# Nanobody mutations against a putative VRR-NUC protein

The target is a putative VRR-NUC domain-containing protein from a viral metagenome.

Target sequence: MRGEAVNEAEFTTLVIEMAKTFGWLVHHQRPGRMADGRWRSSIQGHKGFPDLVLVHPQKYKLYFVELKSETGKLSTEQEYWRDAICVSLPYRWAIWRPSDLDEIEEVLRNG

Starting nanobody, numbered sequentially along the chain: QVQLQESGGGLVQAGGSLRLSCAASGNISVRSDMGWYRQAPGKEREFVAAIYRAGSTDYADSVKGRFTISRDNAKNTVYLQMNSLKPEDTAVYYCASLVSPYWGQGTQVTVSS

Co-folded model of the target and the binder:
């Protein structure tokens, strides 16, 4: 593993490419450039939705994943989404950080 | 397959305390993000507490101020200290990795009036 210098954007890219390699469909919502030139999430609904949705169509697995730096914390909105998802779909919400990369690979490989 | 083993449950009077333990195997490091869930009879499983890699913690509103999550990295073990227990805390308690989808069989906590 490259160690602690991996920034969140590099980590995000690595996770997405690994997931695709192991056969997962990946949805990643990114900020869009608005007509006024600012970068904003173009969403309708509640803030704090997880960064990724991963679906493996052959293994029938689904994850909602927050991606964080080593010290990143959940926002209040992200905590609300975690709690709601965990009640409705136990074991379908995860939080991943660069230091988890070996475990992440195992999850994605074994489904 | 099971890489998390919960223990420490039992029968306790309201107002009492219990400490739950969760021993993780070498494949799961408790230095990563870890949590506790519970499921009462006839109810959905719910989030109880989390401890994150940097040491911050998070709690469900129903347990804040009464429960404390902690860990011992040398023993690869996560703990849930439960104080001021109420009958409503009666449930099977499950330790979980928030990184990997592994969980144990749980440990029963029963709080009598």
């Amino acid at each position: 593993m490259r160690g602690e210098a991996v920034n969140e954007a590099e980590f995000t890219t690595l996770v997405i490419e690994m997931a695709k390699t192991f056969g997962w469909l990946v949805h990643h919502q990114r900020p869009g450039r608005m007509a006024d030139g600012r970068w904003r999430s173009s969403i309708q609904g509640h803030k704090g939705f997880p960064d990724l949705v991963l679906v493996h169509p052959q293994k029938y697995k689904l994850y909602f994943v927050e991606l964080k730096s080593e010290t990143g914390k959940l926002s209040t909105e992200q905590e609300y989404w975690r709690d709601a998802i965990c009640v409705s779909l136990p074991y379908r919400w995860a939080i991943w950080r660069p230091s988890d990369l070996d475990e992440i690979e195992e999850v994605l490989r074994n489904g | 397959q099971v890489q998390l083993q919960e223990s420490g449950g039992g029968l306790v009077q309201a107002g009492g305390s219990l400490r739950l333990s969760c021993a993780a195997s070498g494949n799961i490091s408790v230095r990563s993000d870890m949590g506790w869930y519970r499921q009462a009879p006839g109810k959905e499983r719910e989030f109880v507490a989390a401890i994150y890699r940097a040491g911050s913690t998070d709690y469900a509103d129903s347990v804040k101020g009464r429960f404390t999550i902690s860990r011992d990295n040398a023993k690869n073990t996560v703990y849930l200290q439960m104080n001021s227990l109420k009958p409503e805390d009666t449930a099977v308690y499950y330790c979980a990795s928030l990184v990997s989808p592994y969980w144990g069989q749980g440990t029963q906590v029963t709080v009598s009036s």

All structures and binding effects here are computed, and none has been checked by experiment.

## 1. Positions 29 and 100

What happens when the nanobody takes S to N at position 29 in CDR1 and S to I at position 100 in CDR3?

Prediction: Affinity increases, and this mutant becomes the baseline. Binder S100 hydrogen-bonds to target E103, whereas I100 packs against both E103 and V107 on a target helix. Binder P101 shifts its packing from target V107 to Y91. Position 29 makes no lasting contact either way, so the added nonpolar packing is the likelier cause, although the mutations are not tested separately.

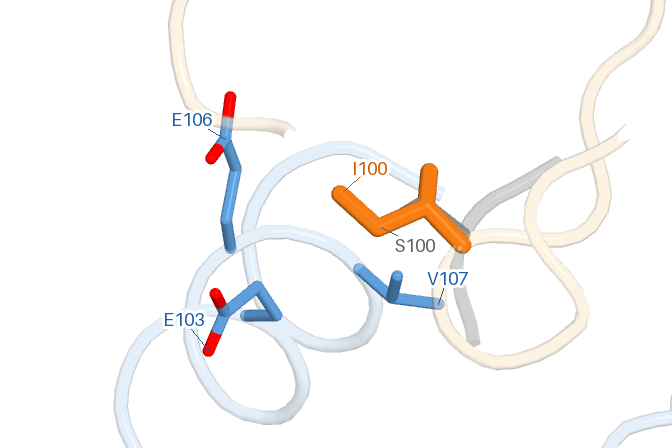
S to I at position 100 beside target E103, E106 and V107, with the old side chain gray, the new one orange and target residues blue. Here and below, any dashes link polar atoms that lie close in one sampled model; only those that persist from model to model count as bonds in the text.

## 2. Position 58

How does D to S at position 58 in CDR2 affect binding?

Prediction: Affinity is about unchanged, and the baseline stays. Binder D58 forms a salt bridge with target R82 but lies near the like-charged E79. Serine hydrogen-bonds to both, and binder Y52 gains packing on target L74. Losing an attraction and a repulsion together may roughly cancel out.

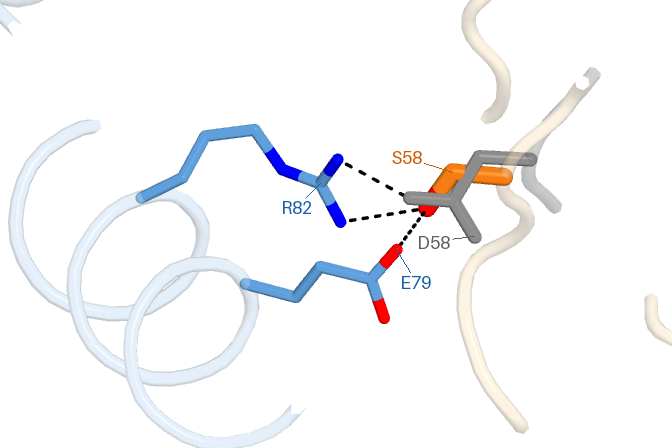
D to S at position 58, with target E79 and R82.

## 3. Position 53

What follows from R to Y at position 53 in CDR2?

Prediction: Computed binding goes down sharply, and the mutant cannot be placed reliably on the target. Baseline R53 forms salt bridges with target E70 and D100, packs against R97 and S99, and hydrogen-bonds to S99. Uncharged tyrosine probably suits these acidic loops poorly.

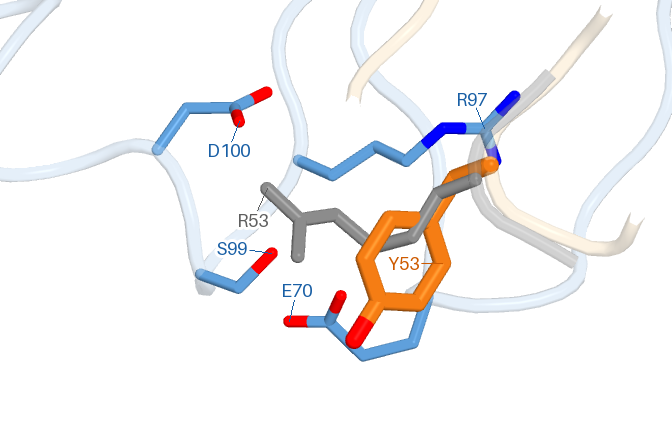
R to Y at position 53, with target E70, R97, S99 and D100.

## 4. Positions 33 and 56

What is the effect of D to S at position 33 in CDR1 with S to V at position 56 in CDR2?

Prediction: Affinity decreases. Binder D33 packs on target I95 and pairs with R97, while serine only grazes target D100. Position 56 stays peripheral, brushing target K73 before and E70 after. Binder R53 loses its salt bridge to target E70 and its packing on R97, and binder A54 leaves target T71. The missing charge may loosen this region, but either mutation could contribute.

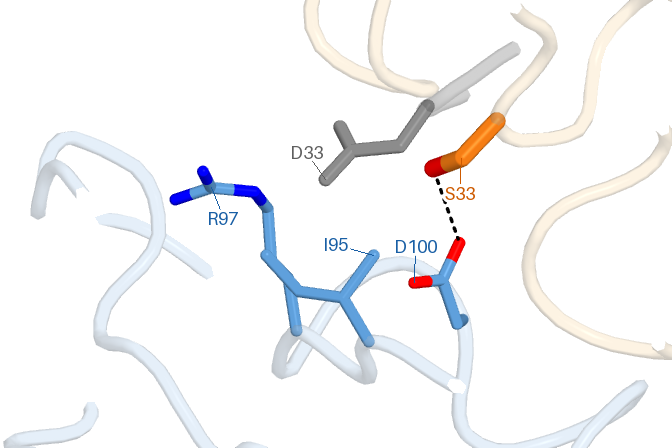
D to S at position 33, with target I95, R97 and D100.

## 5. Position 101

How does the design respond to P to D at position 101 in CDR3?

Prediction: The mutation is computed to be strongly unfavorable, with no dependable model of the complex. Binder P101 rests against target Y63 and Y91. Aspartate would bring a charge to this aromatic patch and remove proline's backbone restraint, and either could be costly.

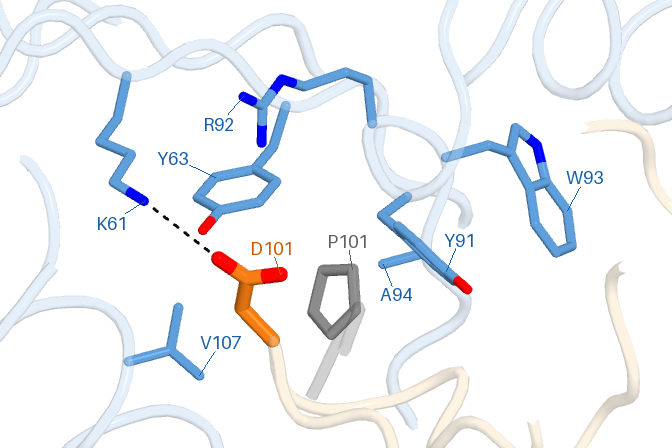
P to D at position 101, with target residues including Y63, Y91, A94 and V107.

## 6. Positions 98 and 99

What do L to G at position 98 and V to P at position 99 do in CDR3?

Prediction: Affinity is far lower, and the binding geometry is uncertain. In the baseline, binder L98 and V99 make backbone hydrogen bonds to target strand residues I95 and W96, respectively. V99 also packs on target W96, D100 and E103. Glycine adds flexibility and proline lacks a backbone NH, so either might disrupt this pairing.

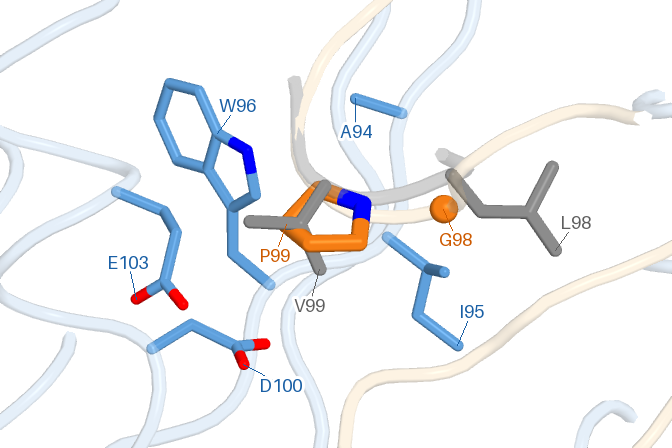
L to G at position 98 and V to P at position 99, with target A94, I95, W96, D100 and E103.

## 7. Position 98

What about L to V at position 98 alone?

Prediction: Computed binding drops steeply, and no trustworthy arrangement emerges. Binder L98 engages target I95 through its backbone, which valine could also do, so the contacts do not explain the loss. The shorter, beta-branched side chain may support the loop less well.

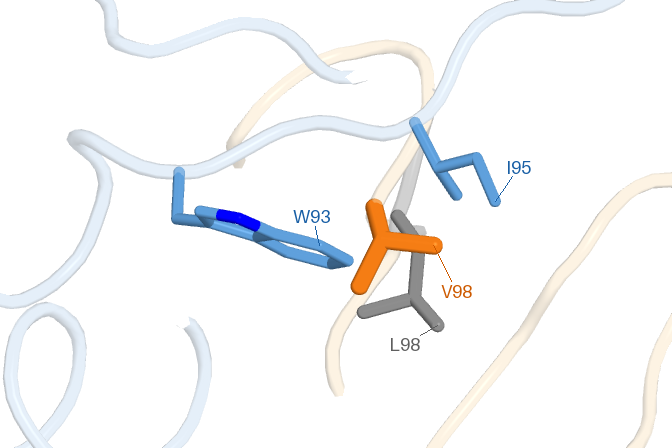
L to V at position 98, with target W93 and I95.

## 8. Positions 33 and 100

How does D to Y at position 33 fare alongside I to F at position 100?

Prediction: Affinity decreases greatly, leaving the nanobody's placement in doubt. Tyrosine cannot reproduce binder D33's salt bridge to target R97, and phenylalanine may be too bulky where binder I100 meets target E103 and V107. Their separate effects are unknown.

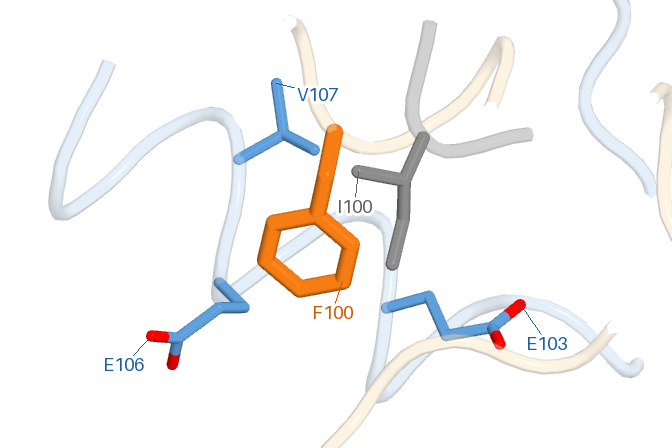
I to F at position 100, with target E103, E106 and V107.

## 9. Positions 52 and 56

What comes of Y to F at position 52 and S to V at position 56, both in CDR2?

Prediction: Affinity is lower. Binder Y52 hydrogen-bonds to target R82, while phenylalanine, lacking the hydroxyl, only skims target R97. Binder R53 also stops packing on R97. Position 56 hardly reaches target K73 in either form. The lost hydrogen bond is a plausible cause, but valine 56 also appears in mutant 4 and could contribute to both declines.

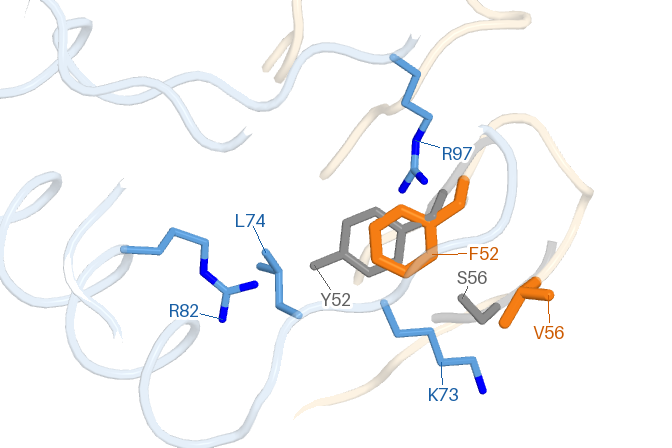
Y to F at position 52 and S to V at position 56, with target K73, L74, R82 and R97.

## 10. Positions 58 and 100

What results from D to S at position 58 plus I to L at position 100?

Prediction: Computed binding goes down. Serine 58 replaces the salt bridge to target R82 with a hydrogen bond. Leucine keeps isoleucine's contact with target E103 but misses V107, and binder P101 loses target Y91. Since serine 58 alone is roughly neutral, leucine's shape is the likelier problem.

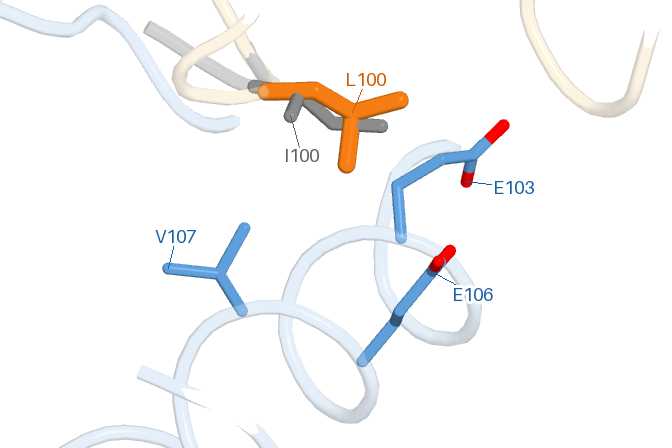
I to L at position 100, with target E103, E106 and V107.

## 11. Position 99

How does V to T at position 99 compare with the baseline?

Prediction: Affinity is essentially the same, and the baseline is kept. Threonine retains valine's backbone bond to target W96 and packing on D100, but not its packing on W96 and E103. Binder L98 gains contact with target W93, while binder D33 and R53 approach the like-charged target D100 and R97, respectively. Threonine's valine-like shape may be enough to preserve the strand pairing.

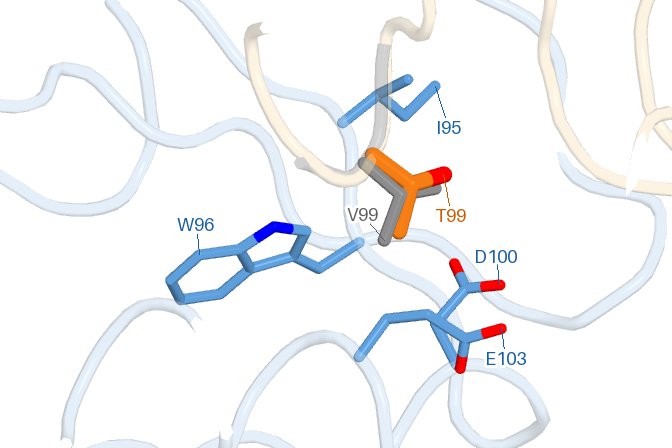
V to T at position 99, with target I95, W96, D100 and E103.

## 12. Positions 98 and 99

What happens with L to F at position 98 and V to I at position 99?

Prediction: The pair is computed to be unfavorable. Both backbone bonds survive, and phenylalanine adds packing on target W93 and I95. However, isoleucine loses valine's packing on target W96, and binder framework residue E44 leaves target V87. These losses may outweigh the gain, though neither mutation is isolated.

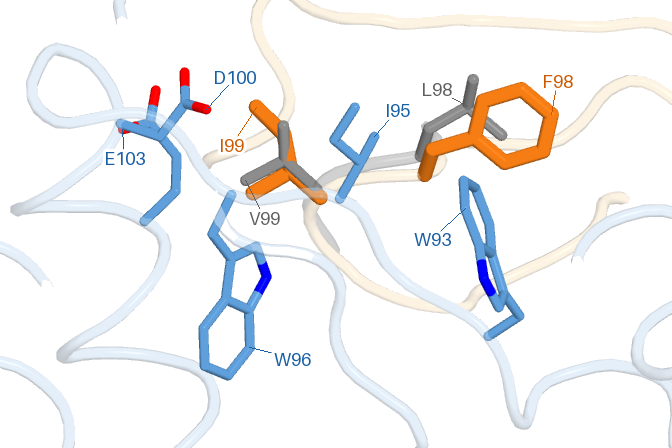
L to F at position 98 and V to I at position 99, with target W93, I95, W96, D100 and E103.

## 13. Positions 33 and 53

What is the outcome of D to Y at position 33 with R to Q at position 53?

Prediction: Affinity is much lower, with no convincing bound structure. The mutations remove the charges that link binder D33 to target R97 and binder R53 to target E70 and D100. Losing this complementarity probably hurts, and tyrosine's bulk may add to the cost.

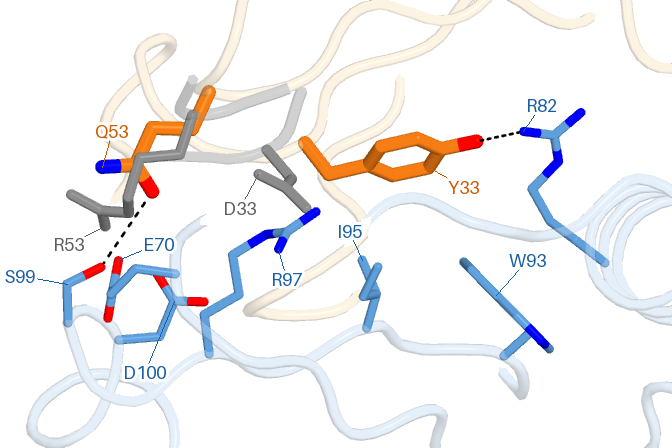
D to Y at position 33 and R to Q at position 53, with target residues including E70, I95, R97 and D100.

## 14. Positions 58 and 101

How do D to N at position 58 and P to G at position 101 affect the design?

Prediction: Computed binding falls a long way, and the complex is poorly defined. Asparagine gives up the salt bridge to target R82, while glycine removes the ring that sits against target Y63 and Y91. Because position 58 tolerates serine, losing proline seems the likelier cause.

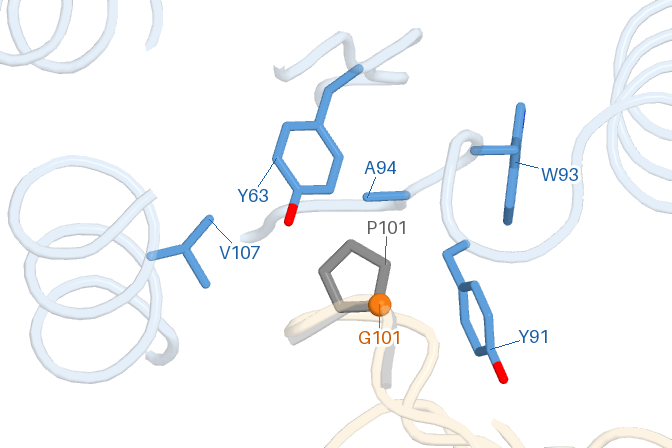
P to G at position 101, with target Y63, Y91, W93, A94 and V107.

## 15. Position 33

What does D to N at position 33 do by itself?

Prediction: Affinity decreases markedly, and the model gives no reliable placement. Asparagine resembles the aspartate that packs on target I95 but cannot form its salt bridge with R97, suggesting that charge matters. Why the serine-containing mutant 4 suffers less is unexplained.

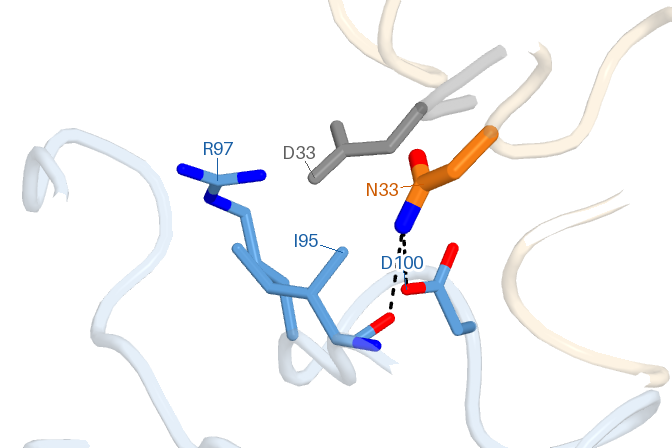
D to N at position 33, with target I95, R97 and D100.

## 16. Position 98

What follows from L to W at position 98?

Prediction: Affinity is much higher, and this mutant becomes the baseline. Tryptophan keeps leucine's backbone bond to target I95 and adds packing against target R82 and W93. Binder R31 gains a salt bridge to target E103, binder S32 a hydrogen bond to target D100, and binder Y37 one to target D83 in place of packing on C86. Binder E44 loses target V87, and binder D58 loses its salt bridge to R82. The broad indole may bridge the target's helix and strand, reseating the nanobody in a way the smaller residues do not.

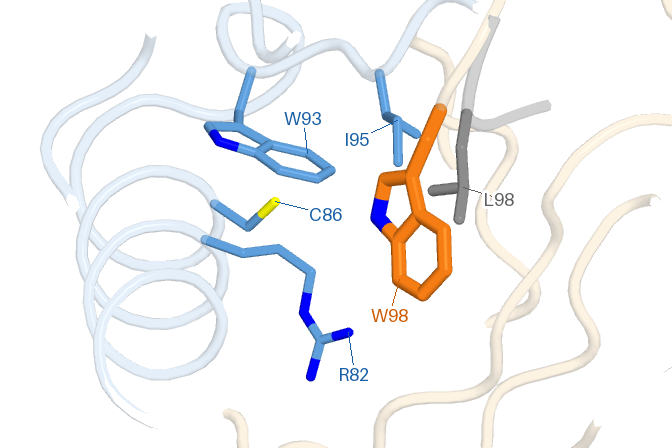
L to W at position 98, with target R82, C86, W93 and I95.

## The best design

The best design carries S to N at position 29, L to W at position 98 and S to I at position 100. Its interface is modeled confidently, and its predicted affinity is far higher than that of the starting nanobody.

Final sequence: QVQLQESGGGLVQAGGSLRLSCAASGNINVRSDMGWYRQAPGKEREFVAAIYRAGSTDYADSVKGRFTISRDNAKNTVYLQMNSLKPEDTAVYYCASWVIPYWGQGTQVTVSS

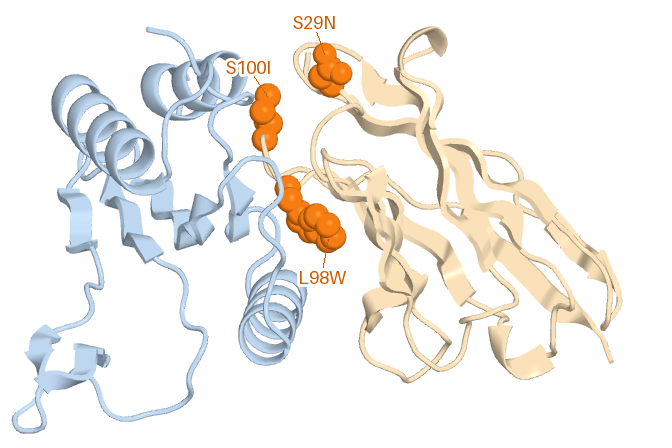
The whole final complex, with the target pale blue, the binder pale orange and side chains that differ from the start as orange spheres.

## What this target wants from a binder

The predictions favor a CDR3 that hydrogen-bonds through its backbone to target I95 and W96, with closely fitted side chains. These are tryptophan at binder position 98 against target R82 and W93, valine or threonine at 99, isoleucine at 100 against target E103 and V107, and proline at 101 against target Y63 and Y91.

They also favor complementary charges, with binder D33 facing target R97 and binder R53 facing target D100. Binder Y52 supplies a hydroxyl to target R82, while position 58 accepts aspartate or serine. In the final model, framework residues Y37, F47 and W103 cover the target surface from R82 to Y91.

The predictions argue against neutralizing binder D33 or R53, shrinking position 98 and replacing P101. Valine at 56, phenylalanine at 52 or 98, proline or isoleucine at 99, and leucine or phenylalanine at 100 also merit caution, though each appears only in combined mutants.